A phenylalanine, set in a loop between a valine and a glutamate, marked the binding site on a helix-hairpin-helix domain-containing protein from an Ignavibacteria bacterium. All structures and outcomes here were computed, so stronger and weaker refer to predictions, not measured affinities.

Target sequence: MAASEDSLKSLKVIPAEDTNTELVFEVIDINTASKEQLTGLPGVGESTAEKIISYRNNNKFRKAEDIMNVKGIGKKKFGKMKNFIKTE

Starting antibody Fv: VH: EVQLQQSGTVLARPGTSVKMSCKASGYTFTSHFMHWVKQRPGQGLEWIGSINPKTGKANYKQKFKGKAKLTAVTSASTAYMEVNSLTNEDSAVYYCTRGLVGPVLAYWGQGTLVTVSA VL: DIQMTQTTSSLSASLGDRVTIGCRASQDINGLVNWYQQKPDGAVRLLIYYENRLQSGVPSRFSGSGSGTHFSLTISNLEQEDIGTYFCHQAVKFLTTFGSGTKLEIK

Computed backbone of the complex, before any changes:
């Protein structure tokens, strides 16, 4: 009972790479998300959302990091969006 | 158009409970989490918790665990929050709010004022 | 715990002024900051999300910027309807923390 919640806040998100944590809000599947959902991601406008969709028509995203295979999505953009996306 | 219509003002006595509602329209109710936010008079906004209306599972900020209870009735497109064991500290405006994507709280109800007095 | 600090609790300005409201995060939030307006009647709306992205229906005189852990909301041509309290909000996955708010009054 006592405990862990007092811990301030768990520390920081354990990025652990693509480890998801408690679902306080919905996370979108980048293999199936609509263009509208994709444009709600940080760093993704309509042009980038179209590139994501075009990429996935020929290549399944197997892990969240694979979104960086899309032109225009590098480490900075992935870092901003990683907690909002999943592949399954 | 997304709309969140909240129930009316409540005047309550200490030690009782209040259950307030947030009726959603203009979108598929089960497709988005509903969030609840508290604001005491003259103070800022404080997140209480969220509920996934599809599964009925809720998450709470630690200080509200056991104090607030979030539920949803999908057939009525309505989310509810019950606050128990009321004290003066529970006197506040309570908002329901729905995200745009993730934690971006784009749509807000008008708020429910709860006043707790002896 | 990510703390969002709004040092200025209230601010007065004249119609037509350029007003800047600041917010500082206690740690790097990767630009994931949102801004909300609360009108005097209590109504809340989203203005800016992800630092500088304007919400639909919000006038273009509102803008956001940031550098490091410091973020700003700017109103470029203050109008009477802009009276209210402005809150910053960090959008990191686990923490939904609001700043304490900055009340804007018009003289």
């Amino acid at each position: 009972m006592a405990a862990s919640e007092d811990s301030l806040k768990s520390l920081k998100v354990i990025p652990a790479e693509d480890t998801n944590t408690e679902l306080v809000f919905e996370v979108i599947d980048i293999n199936t998300a609509s263009k509208e959902q994709l444009t709600g991601l940080p760093g993704v406008g309509e042009s980038t959302a179209e590139k994501i969709i075009s990429y996935r028509n020929n290549n399944k995203f197997r892990k969240a990091e694979d979104i960086m295979n899309v032109k225009g999505i590098g480490k900075k953009k992935f870092g901003k969006m990683k907690n909002f996306i999943k592949t399954e | 158009e997304v709309q969140l219509q909240q129930s009316g003002t409540v005047l309550a006595r200490p030690g009782t409970s209040v259950k307030m509602s947030c009726k959603a329209s203009g979108y598929t109710f089960t497709s988005h989490f509903m969030h609840w936010v508290k604001q005491r008079p003259g103070q800022g906004l404080e997140w209480i918790g969220s509920i996934n209306p599809k599964t009925g599972k809720a998450n709470y900020k630690q200080k509200f665990k056991g104090k607030a209870k979030l539920t949803a009735v999908t057939s009525a497109s309505t989310a509810y929050m019950e606050v128990n064991s009321l004290t003066n500290e529970d006197s506040a405006v309570y908002y329901c709010t729905r995200g745009l994507v993730g934690p971006v709280l784009a749509y807000w109800g008008q708020g429910t004022l709860v006043t707790v007095s002896a | 715990d990510i703390q969002m600090t709004q040092t200025t609790s209230s601010l007065s300005a004249s119609l037509g002024d350029r007003v800047t409201i600041g917010c500082r995060a206690s740690q790097d939030i990767n630009g994931l900051v949102n801004w909300y307006q609360q009108k005097p009647d209590g109504a809340v709306r989203l203005l800016i999300y992800y630092e500088n992205r304007l919400q639909s229906g919000v006038p273009s005189r509102f803008s956001g910027s940031g550098s490091g852990t410091h973020f700003s909301l700017t109103i470029s041509n203050l109008e009477q309807e802009d009276i209210g309290t402005y809150f910053c909000h960090q959008a990191v996955k686990f923490l939904t923390t609001f700043g304490s708010g900055t009340k804007l009054e018009i003289k």

Numbering runs sequentially along each chain. Antibody residues are marked heavy or light, and all others belong to the target. The starting design, the first lead, held the L23–E26 stretch mainly with its heavy chain, while its light chain covered T39–V44 and the helical residues G79, K80, N83 and F84.

Step 1 combined light N30D, L32Y, Y50V and K93L. Light N30 had hydrogen-bonded to G79 and touched K80, light L32 and Y50 had covered P42 and F84, and light K93 had met F25 and N83. A much weaker binder was expected. The pose moved, the G79 bond vanished and the leucine met L11. Valine kept only P42, losing tyrosine's bond to G40, which may have contributed.

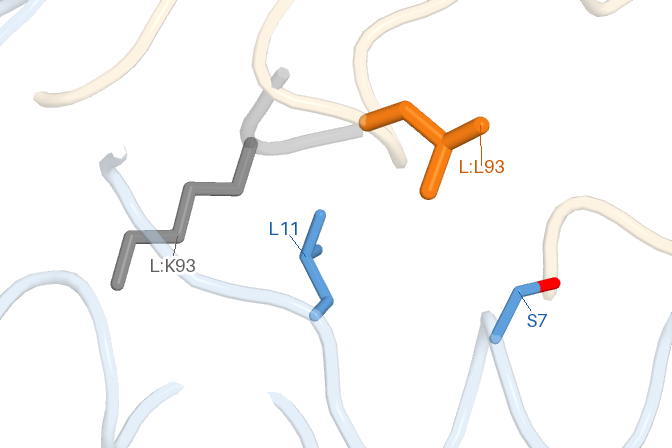
Light K93L near S7 and L11, the old binder overlaid on the new pose, with old side chain gray, new orange and target residues blue. Throughout, dashed lines are the polar contacts of just the one model drawn; the text follows the consensus of the predictions, so the two can differ.

Step 2 made light L32Y, Y50N, K93N and L95W, revisiting three of those contacts plus a leucine with no steady partner. This design was expected to bind more weakly. Asparagine kept the G40 bond and the new tyrosine bonded to K80, but neither covered F84, a plausible cost.

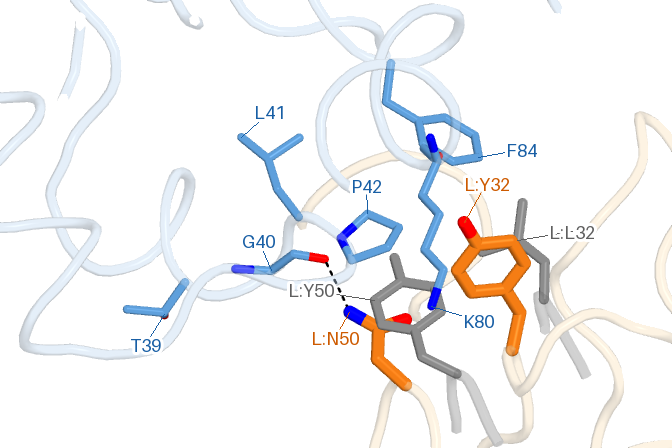
Light Y50N and L32Y beside G40, P42, K80 and F84.

Step 3 tested light N30S alone, at the contact with G79 and K80. The prediction was a weaker binder. Serine lost the G79 bond and only grazed K80, probably being too short to lie along the lysine.

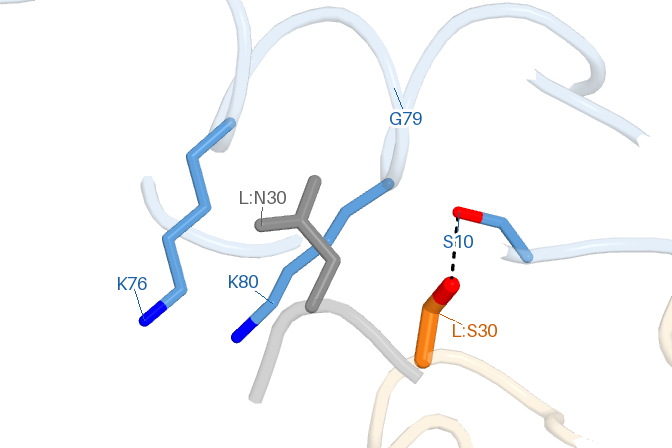
Light N30S near G79 and K80.

Step 4 brought heavy S50H and V101D with light F94L and L95Q. Heavy S50 had bonded to V24's backbone, heavy V101 had touched G40, and light F94 had touched T21. Binding was expected to be much weaker. No reliable pose emerged; crowding at V24 or burying a charge beside G40 were possible causes.

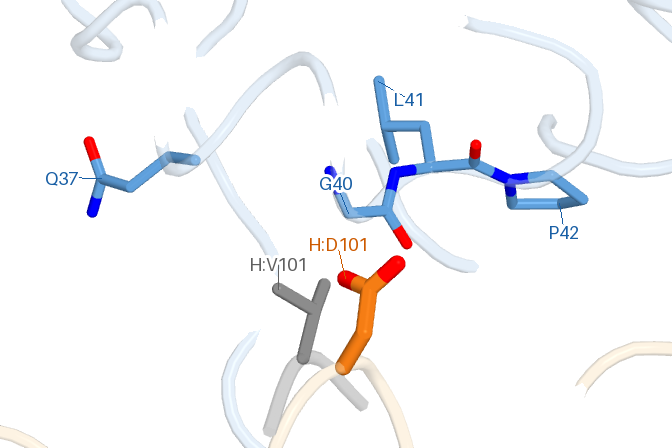
Heavy V101D near G40 and P42, overlaid on the earlier pose.

Step 5 joined heavy L100T, at a position without steady contact, to light N30L, K93S and F94S, whose old side chains had reached G79/K80, F25/N83 and T21 respectively. The result was expected to be a stronger binder and became the current lead. Light L30 lay against K80 without the G79 bond, light S94 met V24, and heavy G102 gained a backbone bond with E26. Smaller CDR-L3 side chains may have let the loops resettle, though no edit was isolated.

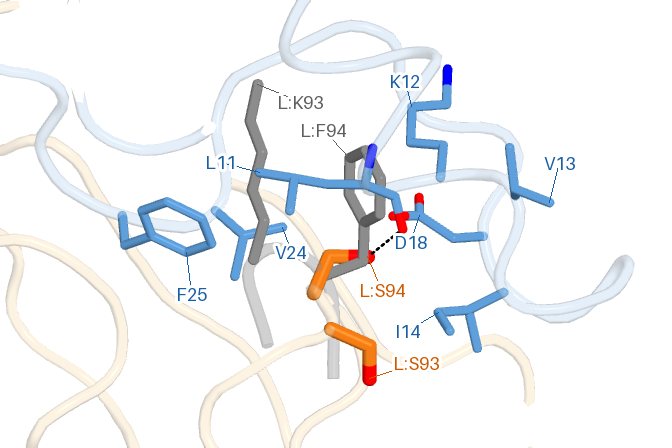
Light F94S and K93S with D18, V24 and F25.

Step 6 tried heavy N59Y, T100Y and G102R with light R53K. Heavy N59 had bonded to E22, heavy T100 had grazed E26, heavy G102 had bonded to it, and light R53 had bonded to T39 and L41. A far weaker binder was predicted. All these bonds disappeared as the pose shifted, and new packing on G40, F25 and F84 apparently did not compensate.

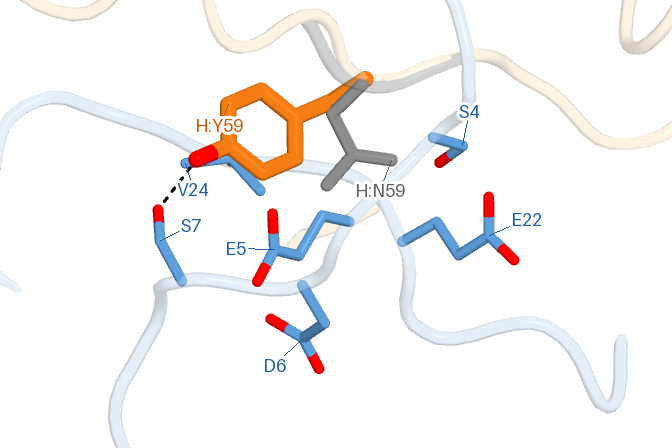
Heavy N59Y near E22 and V24, the old binder overlaid on the new pose.

In step 7, light Y50L and S94I replaced a tyrosine contacting G40, L41 and P42 and a serine against V24. The pair was expected to weaken binding. Isoleucine only brushed V24, and leucine retained just P42. Its lack of a hydroxyl to bond with G40 probably mattered.

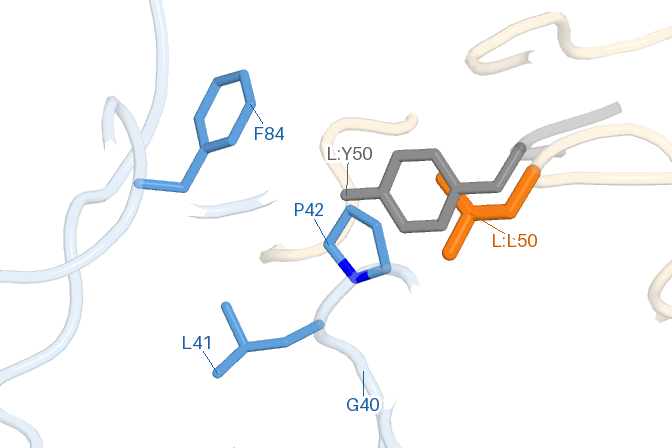
Light Y50L beside G40, L41, P42 and F84.

Step 8 paired heavy A58T, where alanine had grazed E22, with heavy V104K, where valine had no steady partner. Expected to be a stronger binder, this became the current lead. Threonine bonded to T19's backbone and paired its own backbone with T21 and E22, while lysine brushed F25 and G40. Securing the loop's edge may have helped, but the credit could not be divided.

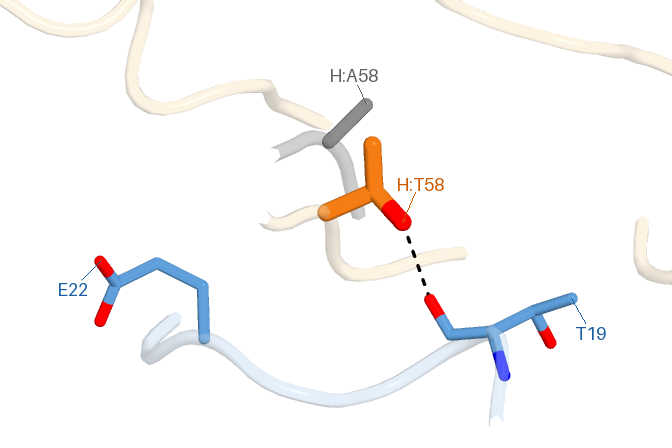
Heavy A58T beside T19 and E22.

Step 9 was light T96M, at a threonine resting on F25. It gave an expected weaker binder. Methionine hardly reached the ring, and heavy-chain contacts with E22 and E26 were lost, suggesting that the longer side chain displaced the loop.

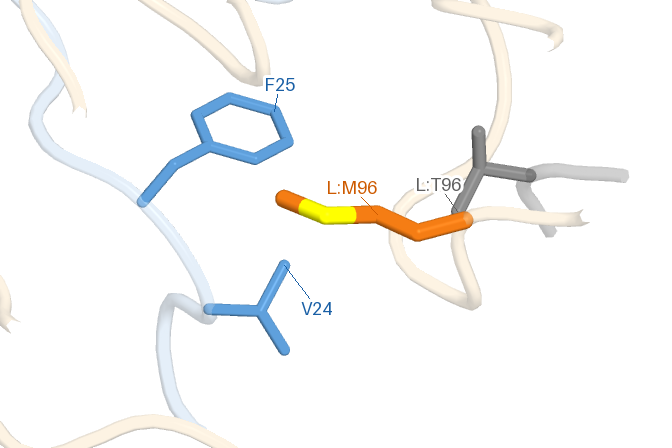
Light T96M next to V24 and F25.

Step 10 made heavy F33M and light R53F. The phenylalanine had spanned E22 and V24–E26, and the arginine had bonded to T39's backbone. This variant was expected to be a much weaker binder. Methionine held only V24, while the new ring met P42 and G43 but could not replace the bond. Losing the broad aromatic platform was a likely factor.

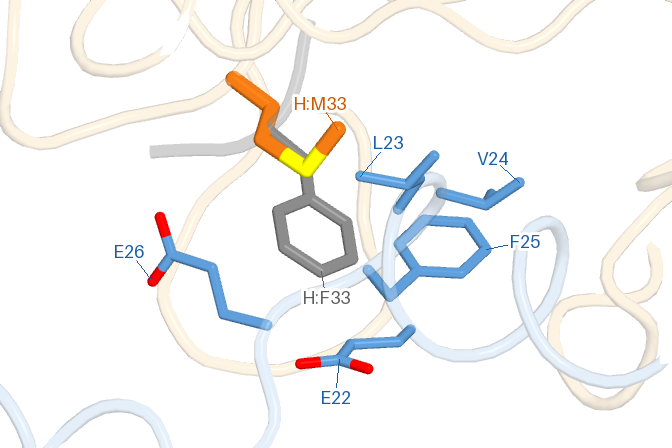
Heavy F33M along E22–E26.

Step 11, heavy P103S, altered a proline nestled against F25, P42 and F84. Weaker binding was predicted. Serine kept both phenylalanines and let go of P42, but the contacts alone did not establish the cause.

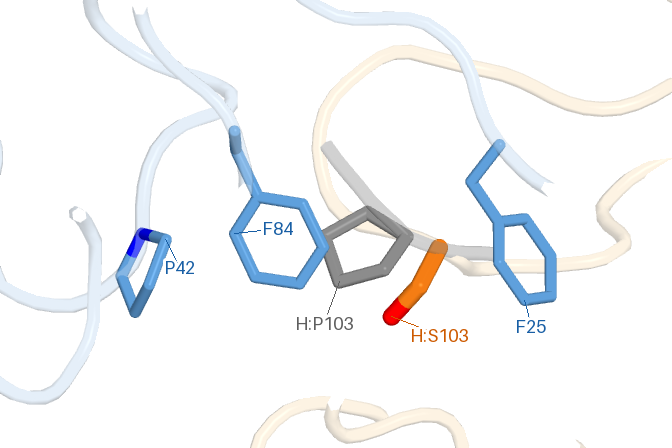
Heavy P103S among F25, P42 and F84.

Step 12 combined heavy N52Y, N59H and L105I with light L30Q. Both asparagines had bonded to E22, heavy L105 had grazed F25, and light L30 had lain on K80. The design was expected to bind far more weakly. Histidine bonded to E22, but tyrosine and isoleucine found no steady partner and glutamine only skimmed K80. Heavy F33 also lost packing on E22 and E26, so the damage was probably shared.

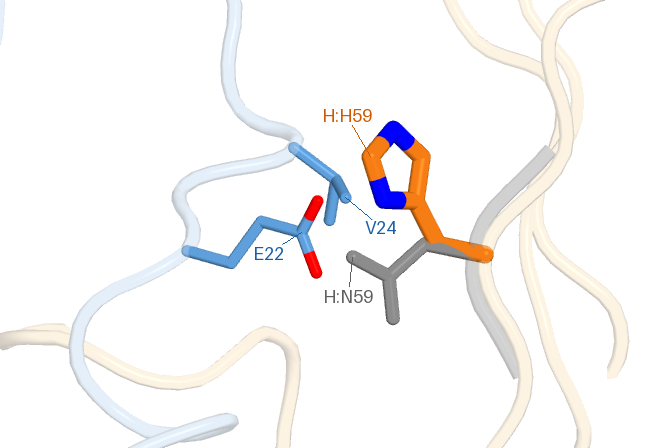
Heavy N59H near E22 and V24, the old binder overlaid on the new pose.

Step 13 introduced heavy N59R and light L30R, Y50F and A91L, at contacts with N20/E22/L23, K80, G40/P42 and F25 respectively. A weaker binder was expected. Heavy R59 kept the E22 bond, and light R30 bonded to G79 but approached the positive K82. That repulsion, or phenylalanine's inability to bond with G40, may have been responsible.

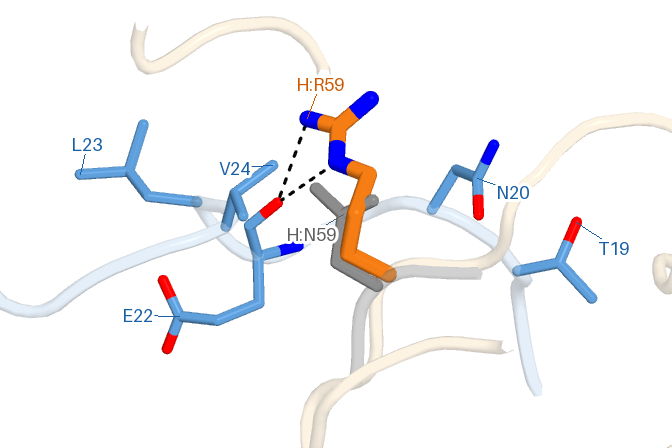
Heavy N59R beside N20, E22, L23 and V24.

Step 14 made light L30R and S94R, replacing packing on K80 and a faint V24 contact. These edits were predicted to yield a weaker binder. Light R94 only brushed its neighbors, and light R30 again traded K80 for a G79 bond near K82, suggesting that positive charge suited this patch poorly.

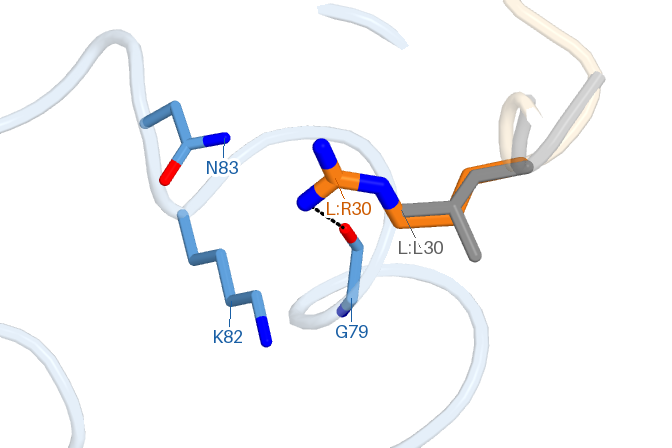
Light L30R near G79, K82 and N83, the old binder overlaid on the new pose.

Step 15, heavy P103Q, returned to the proline against F25, P42 and F84. The variant was expected to be a stronger binder and became the current lead. Glutamine itself scarcely touched F25, but the pose shifted: heavy V101 reached V27, heavy K57 met V24, and heavy N59 bonded to V24's backbone. The gain seemed indirect and, given the serine result, needed more than removing proline.

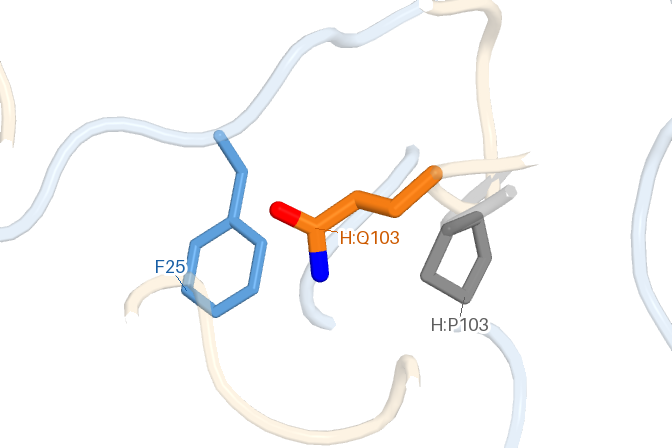
Heavy P103Q near F25, the old binder overlaid on the new pose.

Step 16 applied heavy T58V and G102Y with light Y50A and L95I. The heavy residues had grazed V24 and F84, light Y50 had held G40–P42, and light L95 had touched L23. Much weaker binding was expected. No dependable pose was found, leaving the lost tyrosine and added CDR-H3 bulk as suspects.

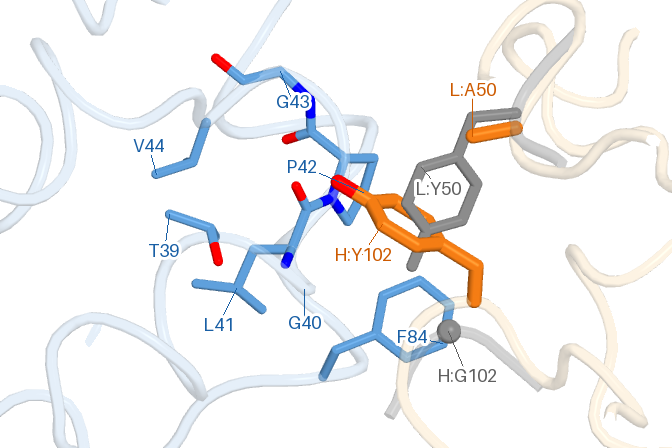
Heavy G102Y and light Y50A near G40, P42 and F84, overlaid on the earlier pose.

Step 17 made heavy T100D and G102N, where threonine had a backbone bond with E26 and glycine had grazed F84. The outcome was an expected far weaker binder. Aspartate kept that bond and asparagine bonded to G40, but the bonds from heavy H32 to E26 and heavy K104 to G40 broke. Negative charge beside E26, or lost glycine flexibility, could explain this.

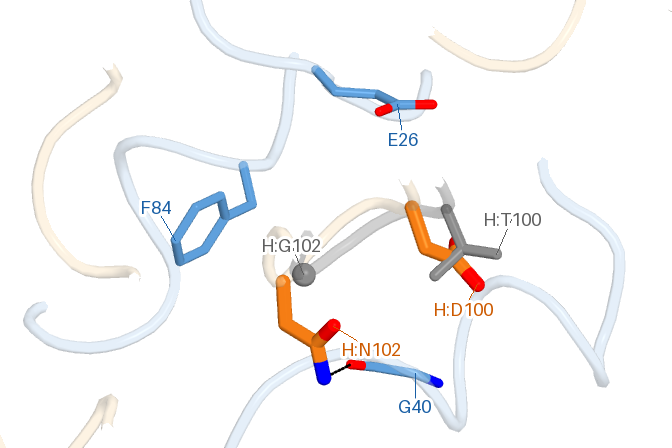
Heavy T100D and G102N with E26, G40 and F84.

The best design came from step 15 and was expected to be a much stronger binder than the start, with a confidently modelled interface. It carried heavy A58T, L100T, P103Q and V104K, and light N30L, K93S and F94S.

Final sequence: VH: EVQLQQSGTVLARPGTSVKMSCKASGYTFTSHFMHWVKQRPGQGLEWIGSINPKTGKTNYKQKFKGKAKLTAVTSASTAYMEVNSLTNEDSAVYYCTRGTVGQKLAYWGQGTLVTVSA VL: DIQMTQTTSSLSASLGDRVTIGCRASQDILGLVNWYQQKPDGAVRLLIYYENRLQSGVPSRFSGSGSGTHFSLTISNLEQEDIGTYFCHQAVSSLTTFGSGTKLEIK

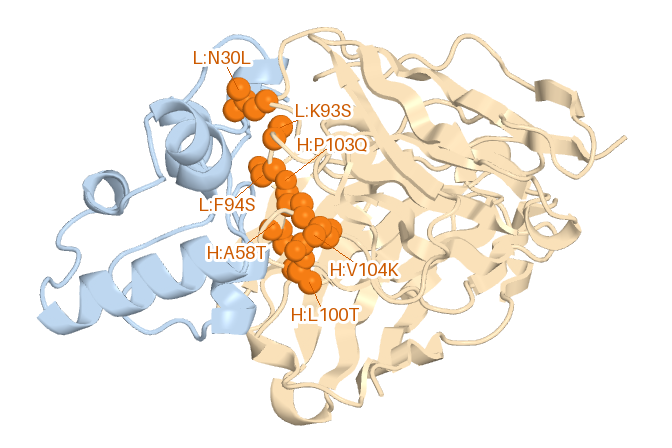
The final complex, target pale blue and binder pale orange, with changed side chains as orange spheres.

The predictions favored nonpolar cover for the L23–I28 stretch, from aromatic heavy F33 and aliphatic heavy V101 and light L95, with hydrogen bonds from heavy N59 to V24 and from heavy H32 and T100 to E26. The exposed backbone of T39 and G40 suited donors: light R53, light Y50 and heavy K104. Leucines at light 30 and 32 covered K80 and P42/F84. Single edits supported glutamine at heavy 103, threonine over methionine at light 96, and avoiding serine at light 30.

Less certainly, since these edits came in groups, the predictions favored small residues at light 93 and 94, threonine at heavy 58 and glycine at heavy 102. They argued against replacing heavy F33 or light Y50, placing an acid beside E26, or bringing arginine near K82.